Biochemist: The target is small ribosomal subunit protein bS6 from the Microgenomates group, and its sequence, possibly one domain of the protein, is: MINTFPFVMIITMRSYELTLILNAGLDKSSQEKVLTKIKKIIDDSGGKMGKVEEWGKRQLSYPIKKQKEGVYLLLTLELEGKEAKKIEEKLKLEESVLRHLLIRKE
The binder is a nanobody, numbered sequentially along the chain, and its starting sequence is: EVQLVESGGGQVETGGSLRLSCQASGSTPSIHIMAWFRQRPGKEREFVATIWVSDGFKTYGSSVKGRFTISRDNAKSTVYLQMNSLKPEDTAVYYCYALSRRGQSWGQGTQVTVSS

Predicted structure:
Amino acid sequence: MINTFPFVMIITMRSYELTLILNAGLDKSSQEKVLTKIKKIIDDSGGKMGKVEEWGKRQLSYPIKKQKEGVYLLLTLELEGKEAKKIEEKLKLEESVLRHLLIRKE
Amino acid sequence: EVQLVESGGGQVETGGSLRLSCQASGSTPSIHIMAWFRQRPGKEREFVATIWVSDGFKTYGSSVKGRFTISRDNAKSTVYLQMNSLKPEDTAVYYCYALSRRGQSWGQGTQVTVSS
């Protein structure tokens, strides 16, 4: 009898793009720590953080969390679809994350 | 998919103004962010301005804030770049950009030339 179920090998992963605006008031080492913390959030969800494109420091049209500037990043992610909303809730709790936009790619 | 067509480029003297337009077509309800980038002679393409479709939140490059204004006509899926107080260093090909569920889309670019 073949008693092996394929459930262990079935992971429904989706491709996402995550746009982030981070607090630009931190020094570079502190900004790297924030990115490391974001990577941990993704890893703990069973996801995978891919390429990080840095678009650089930007002036904001209005202050967010008293910041007039932000660092703009675009990340590629692989996530289970059910984890996407949980990750967004965790990002909302991060003081150094001024804005995020998570888009599932089609 | 999303197609982008820029217009409004041309030649203008220092201190002058131009208004660029970018009309999006295709799967436009899936657009989340529209933006302008530029490529100056001998330089890599650089960010100019973004507008977030959901709430109109905007960002600007530091060299253009206060002089350039991005705006969007929600009814026409058109984004604009009002460029005031133009300088020779603003000479570049300006590209429209859209980020949607279909990925990134770029226009073909429009030349802006600012003479002394």
All structures and binding effects here are computed, with a model scoring the interface in silico, and none is measured. The starting design is the first baseline. Round one is W52F, in CDR2. Trp52 hydrogen-bonds to the target's Tyr72 and lies against Arg99, His100 and Leu101. What does phenylalanine do there?

Structural biologist: It is expected to reduce affinity sharply, so the baseline stays. The model finds no pose it trusts, which leaves no new contacts to read. Phenylalanine keeps an aromatic ring but is smaller and cannot hydrogen-bond, which may be part of the cost.

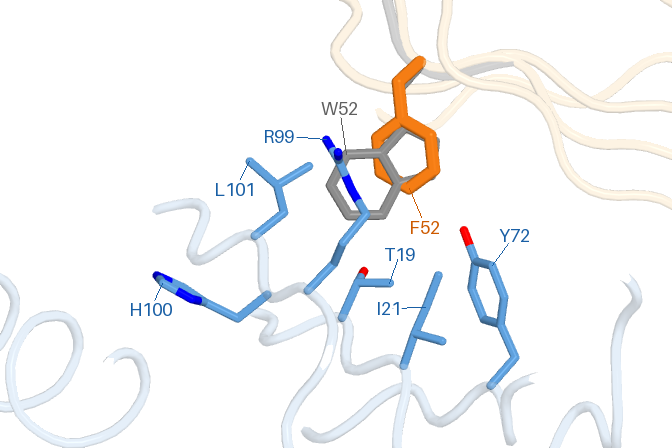
Close-up of W52F laid onto the earlier design's pose, with the old side chain gray, the new one orange and target residues including Tyr72, Arg99 and Leu101 blue. Here and below, any dashes link polar atoms that lie close in one sampled model; a bond that most other predictions lack is treated as absent in the text.

Biochemist: The next replacement is R101W, in CDR3. Arg101 forms a salt bridge and a backbone-to-backbone hydrogen bond with the target's Glu106. It also touches Ile103 and sits near the like-charged Arg104. How does tryptophan fare?

Structural biologist: It underperforms in silico by a wide margin, and the baseline is unchanged. Again the predicted pose is unreliable. A plausible reason is that tryptophan is bulky and has no charge to offer Glu106.

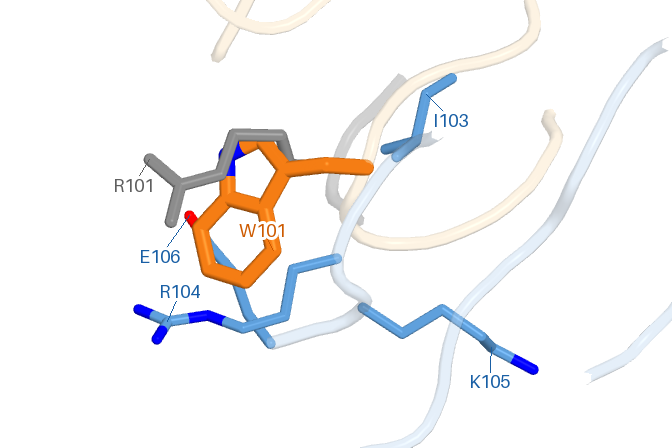
Close-up of R101W laid onto the earlier design's pose, with the target's Ile103, Arg104, Lys105 and Glu106.

Biochemist: Then T50Y, also in CDR2. Thr50 is small and makes only slight contact with the target's Tyr72. Does a large aromatic side chain help?

Structural biologist: Predicted binding is much weaker, so Thr50 remains. The model does not commit to a pose, so the contacts cannot explain the loss. Crowding by the larger side chain is one possibility.

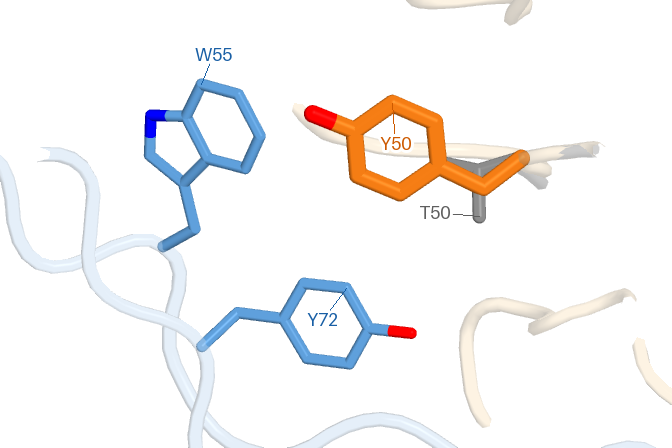
Close-up of T50Y, with the target's Trp55 and Tyr72.

Biochemist: Round four moves to CDR3 with L99D. Leu99 rests on the target's Ile103, in a strand. What does aspartate change?

Structural biologist: A large drop in affinity is expected, and the baseline holds. No dependable pose comes out. Aspartate gives up a greasy contact and puts a negative charge in a region that includes the target's Glu17, so repulsion is a reasonable inference.

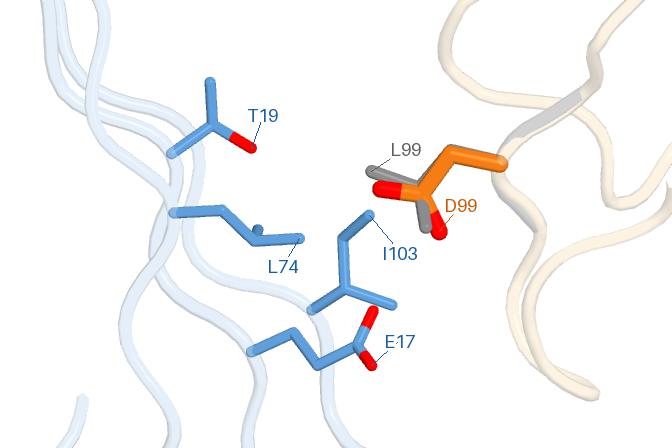
Close-up of L99D laid onto the earlier design's pose, with the target's Glu17, Thr19, Leu74 and Ile103.

Biochemist: Now F57Y, in CDR2. Phe57 touches the target's Ile21, Leu60, Tyr62, Ile64 and Arg99. Tyrosine adds only a hydroxyl. Is that tolerated?

Structural biologist: Not according to the predictions: it falls far below the baseline, which keeps Phe57. The pose is too uncertain to show where the hydroxyl goes, but a polar group may suit these mostly greasy surroundings poorly.

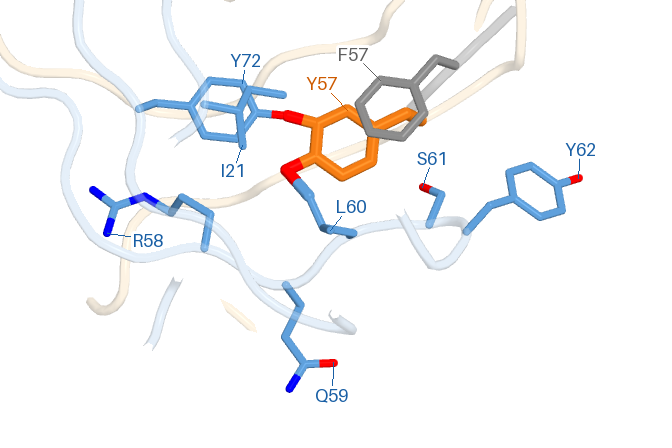
Close-up of F57Y, with target residues including Ile21, Leu60 and Tyr62.

Biochemist: The same position gets F57L, which stays greasy but loses the ring. What happens to those contacts?

Structural biologist: Predicted binding is weaker, though the drop is not among the largest. Phe57 stays in the baseline. There is no confident placement for Leu57. Losing the broad, flat ring is the likeliest cost.

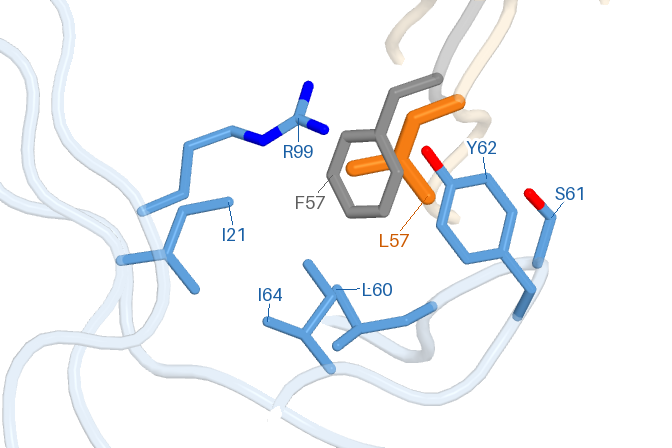
Close-up of F57L, with target residues including Ile21, Leu60, Tyr62, Ile64 and Arg99.

Biochemist: Back to CDR3 for L99H. The baseline's Leu99 still has Ile103 as its one contact. How does histidine compare?

Structural biologist: It outperforms the baseline in silico and becomes the new one. His99 keeps the contact with Ile103, and adds a hydrogen bond to Glu17 and packing against it. Elsewhere, the binder's Gln104 now reaches Trp55. A polar ring that can bond to an acid probably suits this spot better than leucine does.

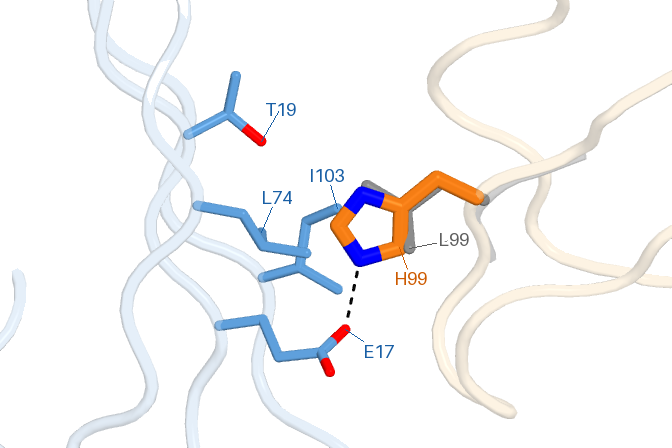
Close-up of L99H, with the target's Glu17, Thr19, Leu74 and Ile103.

Biochemist: With His99 in place, the next round is F57I. Phe57 has the same five neighbors as before. Can a branched aliphatic side chain stand in?

Structural biologist: It is expected to reduce affinity strongly, and the baseline keeps Phe57. The model cannot settle the pose. As with leucine, the missing aromatic ring is a likely reason.

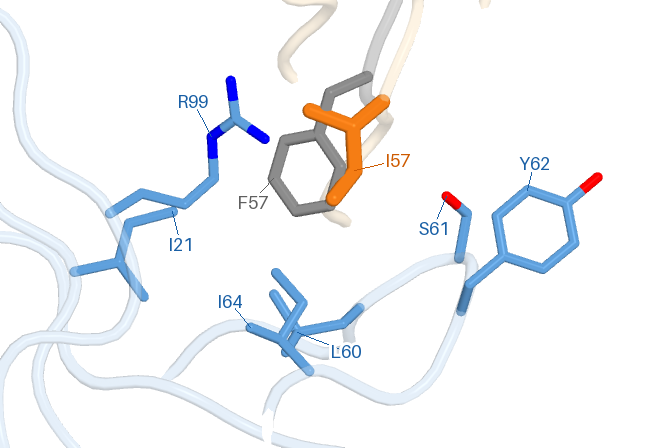
Close-up of F57I, with target residues including Ile21, Leu60, Tyr62, Ile64 and Arg99.

Biochemist: Then R101S. In this baseline Arg101 lies against Ile103 and Glu106 and pairs backbone to backbone with Glu106. Its side chain also hydrogen-bonds to the backbone of Arg104, whose like charge is close by. What does serine keep?

Structural biologist: Predicted binding is stronger, so Ser101 joins the baseline. The backbone pairing with Glu106 survives, and serine adds a hydrogen bond to that residue while still touching it. The contact with Ile103 goes. Relief from the like charge of Arg104 may explain the gain.

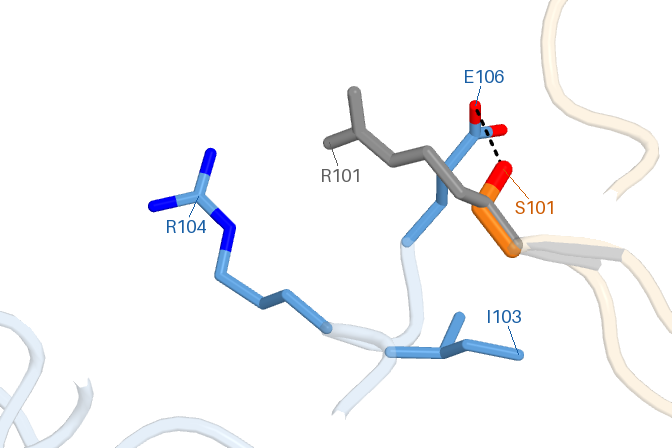
Close-up of R101S, with the target's Ile103, Arg104 and Glu106.

Biochemist: F57Y returns, now against a baseline carrying His99 and Ser101. Phe57 still touches Ile21, Leu60, Tyr62, Ile64 and Arg99. Does the new background change the answer?

Structural biologist: No, it again underperforms by a wide margin, and Phe57 stays. This time the contacts are visible: Tyr57 keeps all of them except Ile21 and gains a side-chain hydrogen bond to the backbone of Tyr62. Those changes hardly account for so large a drop, though an ill-placed hydroxyl remains possible.

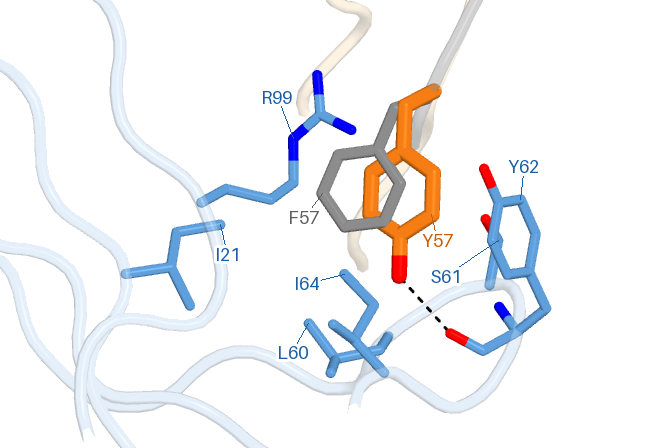
Close-up of F57Y in the later baseline, with target residues including Ile21, Leu60, Tyr62, Ile64 and Arg99.

Biochemist: Next is W52R. Trp52 now rests against the target's Thr19, Ile21, Arg99, His100 and Leu101. What would a positive charge do here?

Structural biologist: Affinity is expected to fall sharply, so the baseline retains Trp52. The pose is not reliable. Arginine removes the aromatic surface and brings a positive charge towards Arg99, and either could hurt.

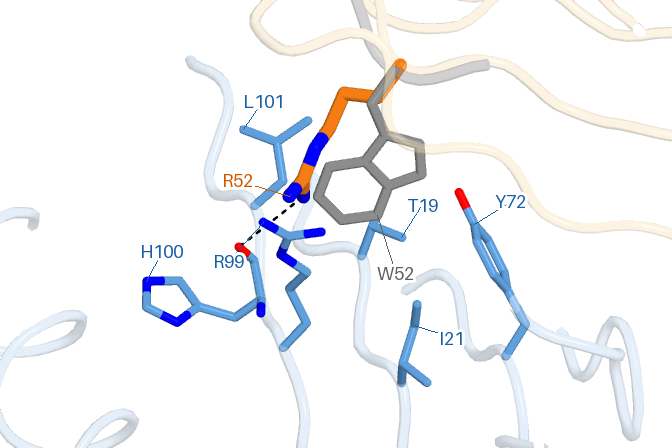
Close-up of W52R, with target residues including Thr19, Ile21, Arg99 and Leu101.

Biochemist: The next replacement is Q104R, in CDR3. Gln104 lies against the target's Trp55. Is arginine any different?

Structural biologist: It outperforms the baseline in silico and is carried forward. Arg104 still covers Trp55, also touches Leu74, and forms salt bridges with Glu17 and Glu53. Opposite charges are the natural explanation.

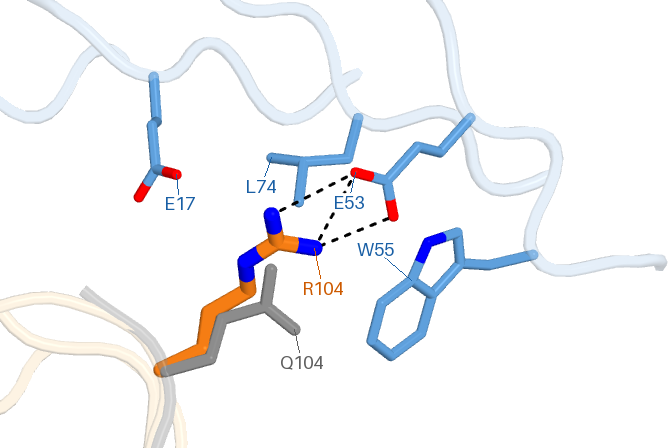
Close-up of Q104R, with the target's Glu17, Glu53, Trp55 and Leu74.

Biochemist: K58T comes next, in CDR2. Lys58 meets the target's Ser61, in a loop, through backbone hydrogen bonds only. Does its side chain matter?

Structural biologist: Hardly, it seems: predicted binding is about the same, and the baseline keeps Lys58. Thr58 preserves the backbone bonds and adds a side-chain one to Ser61, with no clear benefit. The backbone probably does most of the work.

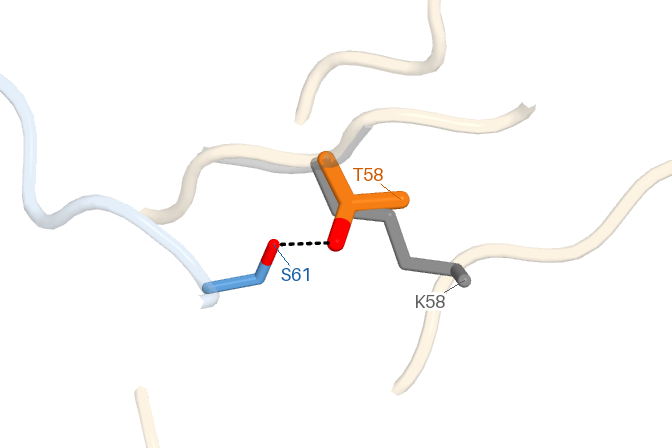
Close-up of K58T, with the target's Ser61.

Biochemist: Position 52 comes up again with W52Y. Trp52 currently touches Ile21, Arg99, His100 and Leu101. What does the smaller aromatic do?

Structural biologist: It is expected to enhance affinity, so Tyr52 enters the baseline. It keeps only Arg99 and Leu101, and nearby Phe57 loses touch with Ile21. Fewer contacts with a better result is not something the contact list explains. A smaller ring with a polar group may simply fit better.

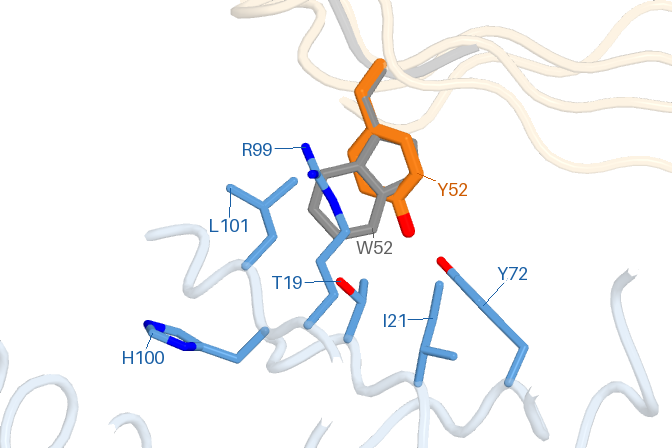
Close-up of W52Y, with target residues including Ile21, Tyr72, Arg99 and Leu101.

Biochemist: Against that baseline, Y52D. Tyr52 lies on Arg99 and Leu101. Could an acid facing Arg99 do more?

Structural biologist: Predicted binding is weaker, and Tyr52 stays. Asp52 does form a salt bridge with Arg99, but the contact with Leu101 goes, and the binder's Thr50 loses its hydrogen bond to Arg58. The new charge pair apparently does not repay the lost aromatic surface.

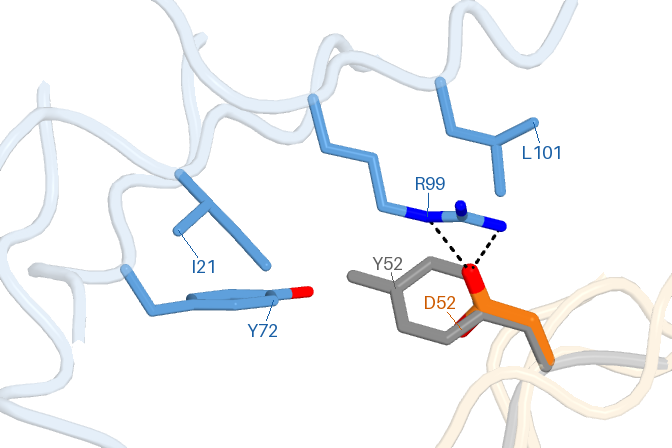
Close-up of Y52D, with the target's Ile21, Tyr72, Arg99 and Leu101.

Biochemist: K58W tests a big aromatic where Lys58 bonds to Ser61 through its backbone. What changes?

Structural biologist: Affinity is predicted to hold about level, so the baseline is unchanged. The backbone bonds remain and Trp58 covers Ser61. The binder's Tyr60 gains contact with Gln59, while Lys65 loses its contacts with Gln59 and Leu60. Gains and losses may roughly cancel.

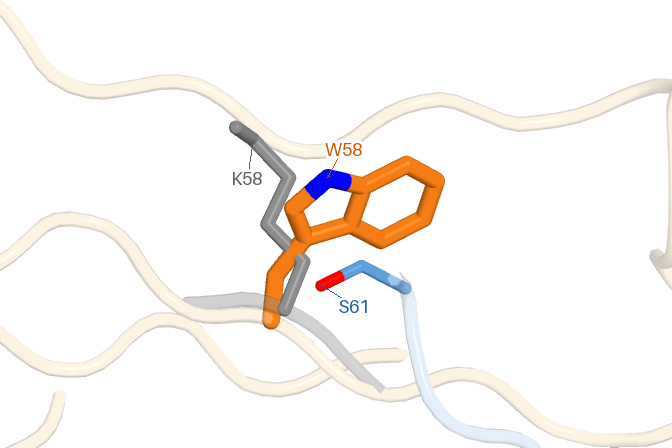
Close-up of K58W, with the target's Ser61.

Biochemist: R104Q reverses an earlier replacement, now with Tyr52 present. Arg104 has its salt bridges to Glu17 and Glu53 and touches Trp55 and Leu74. How much is lost?

Structural biologist: Little, by this prediction: the two perform about equally, and the baseline keeps Arg104. Gln104 retains only Trp55. The salt bridges may therefore be worth less in this background than the earlier gain suggests.

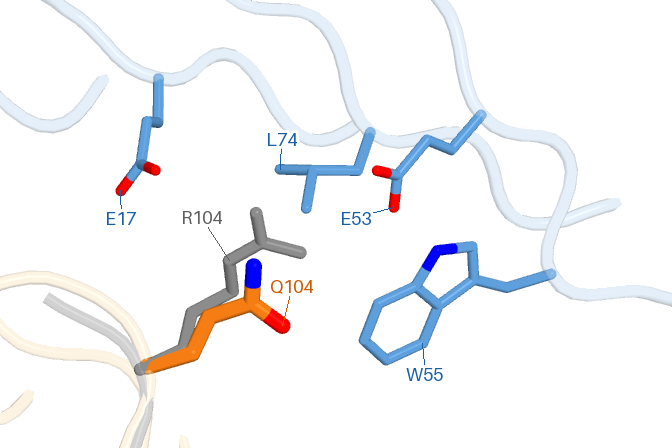
Close-up of R104Q, with the target's Glu17, Glu53, Trp55 and Leu74.

Biochemist: And K58Y, at the same backbone-bonded position facing Ser61?

Structural biologist: No real difference is predicted, so Lys58 stays. Tyr58 keeps the backbone bonds and touches Ser61, while Lys65 loses its bond to the backbone of Leu60 and His99 its contact with Leu74. The preserved backbone bonding again seems to be what counts.

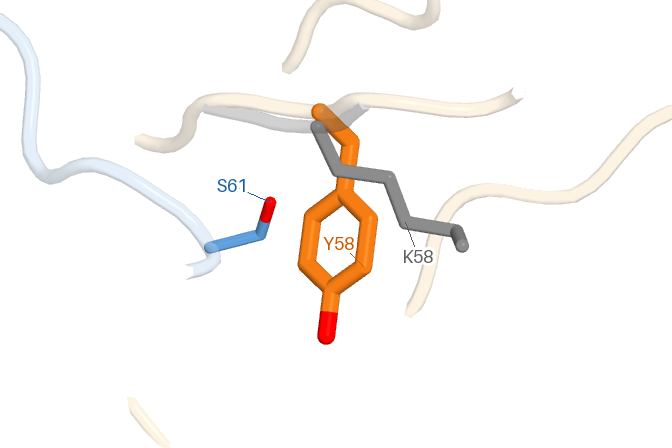
Close-up of K58Y, with the target's Ser61.

Biochemist: Which design finishes as the overall best?

Structural biologist: The baseline carrying L99H, R101S, Q104R and W52Y. It is predicted to bind far better than the start, with a confident interface. Its sequence is: EVQLVESGGGQVETGGSLRLSCQASGSTPSIHIMAWFRQRPGKEREFVATIYVSDGFKTYGSSVKGRFTISRDNAKSTVYLQMNSLKPEDTAVYYCYAHSSRGRSWGQGTQVTVSS

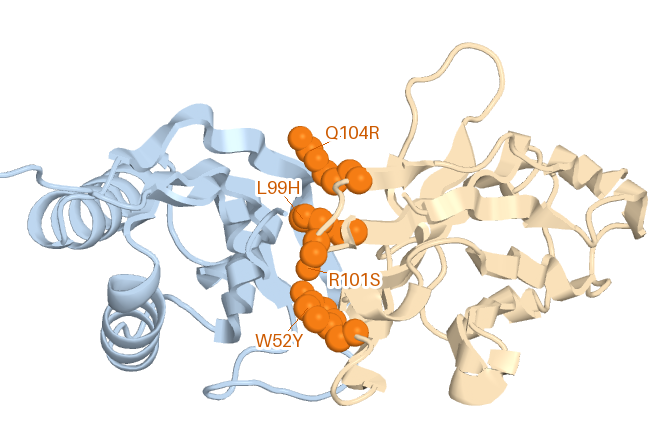
The whole final complex, with the target pale blue, the binder pale orange and the side chains that differ from the start as orange spheres.

Biochemist: So what does this target want from a binder?

Structural biologist: The predictions favor phenylalanine at position 57, against Leu60, Tyr62, Ile64 and Arg99; tyrosine, leucine and isoleucine all lose there. Position 52 favors tyrosine over tryptophan, while arginine and aspartate do poorly. Phenylalanine also fails, though only against the starting design. At 99, facing Glu17 and Ile103, histidine beats leucine, and an acid is best avoided. At 101, small, polar serine suits Glu106 better than arginine, and tryptophan is a poor choice. Position 50 should stay small, at least where tyrosine is the alternative.

Arginine at 104 matches Glu17 and Glu53, but its advantage over glutamine is uncertain once Tyr52 is present. Position 58 accepts lysine, threonine, tryptophan or tyrosine, provided its backbone still bonds to Ser61. In the final model, Asp55 pairs with Arg99 and Arg102 with Glu106, while Phe37 and Tyr97 cover Trp55; none of these was varied, so their importance is only inferred. The broader lesson is to match charge and shape together, since an added salt bridge or hydrogen bond does not guarantee stronger predicted binding.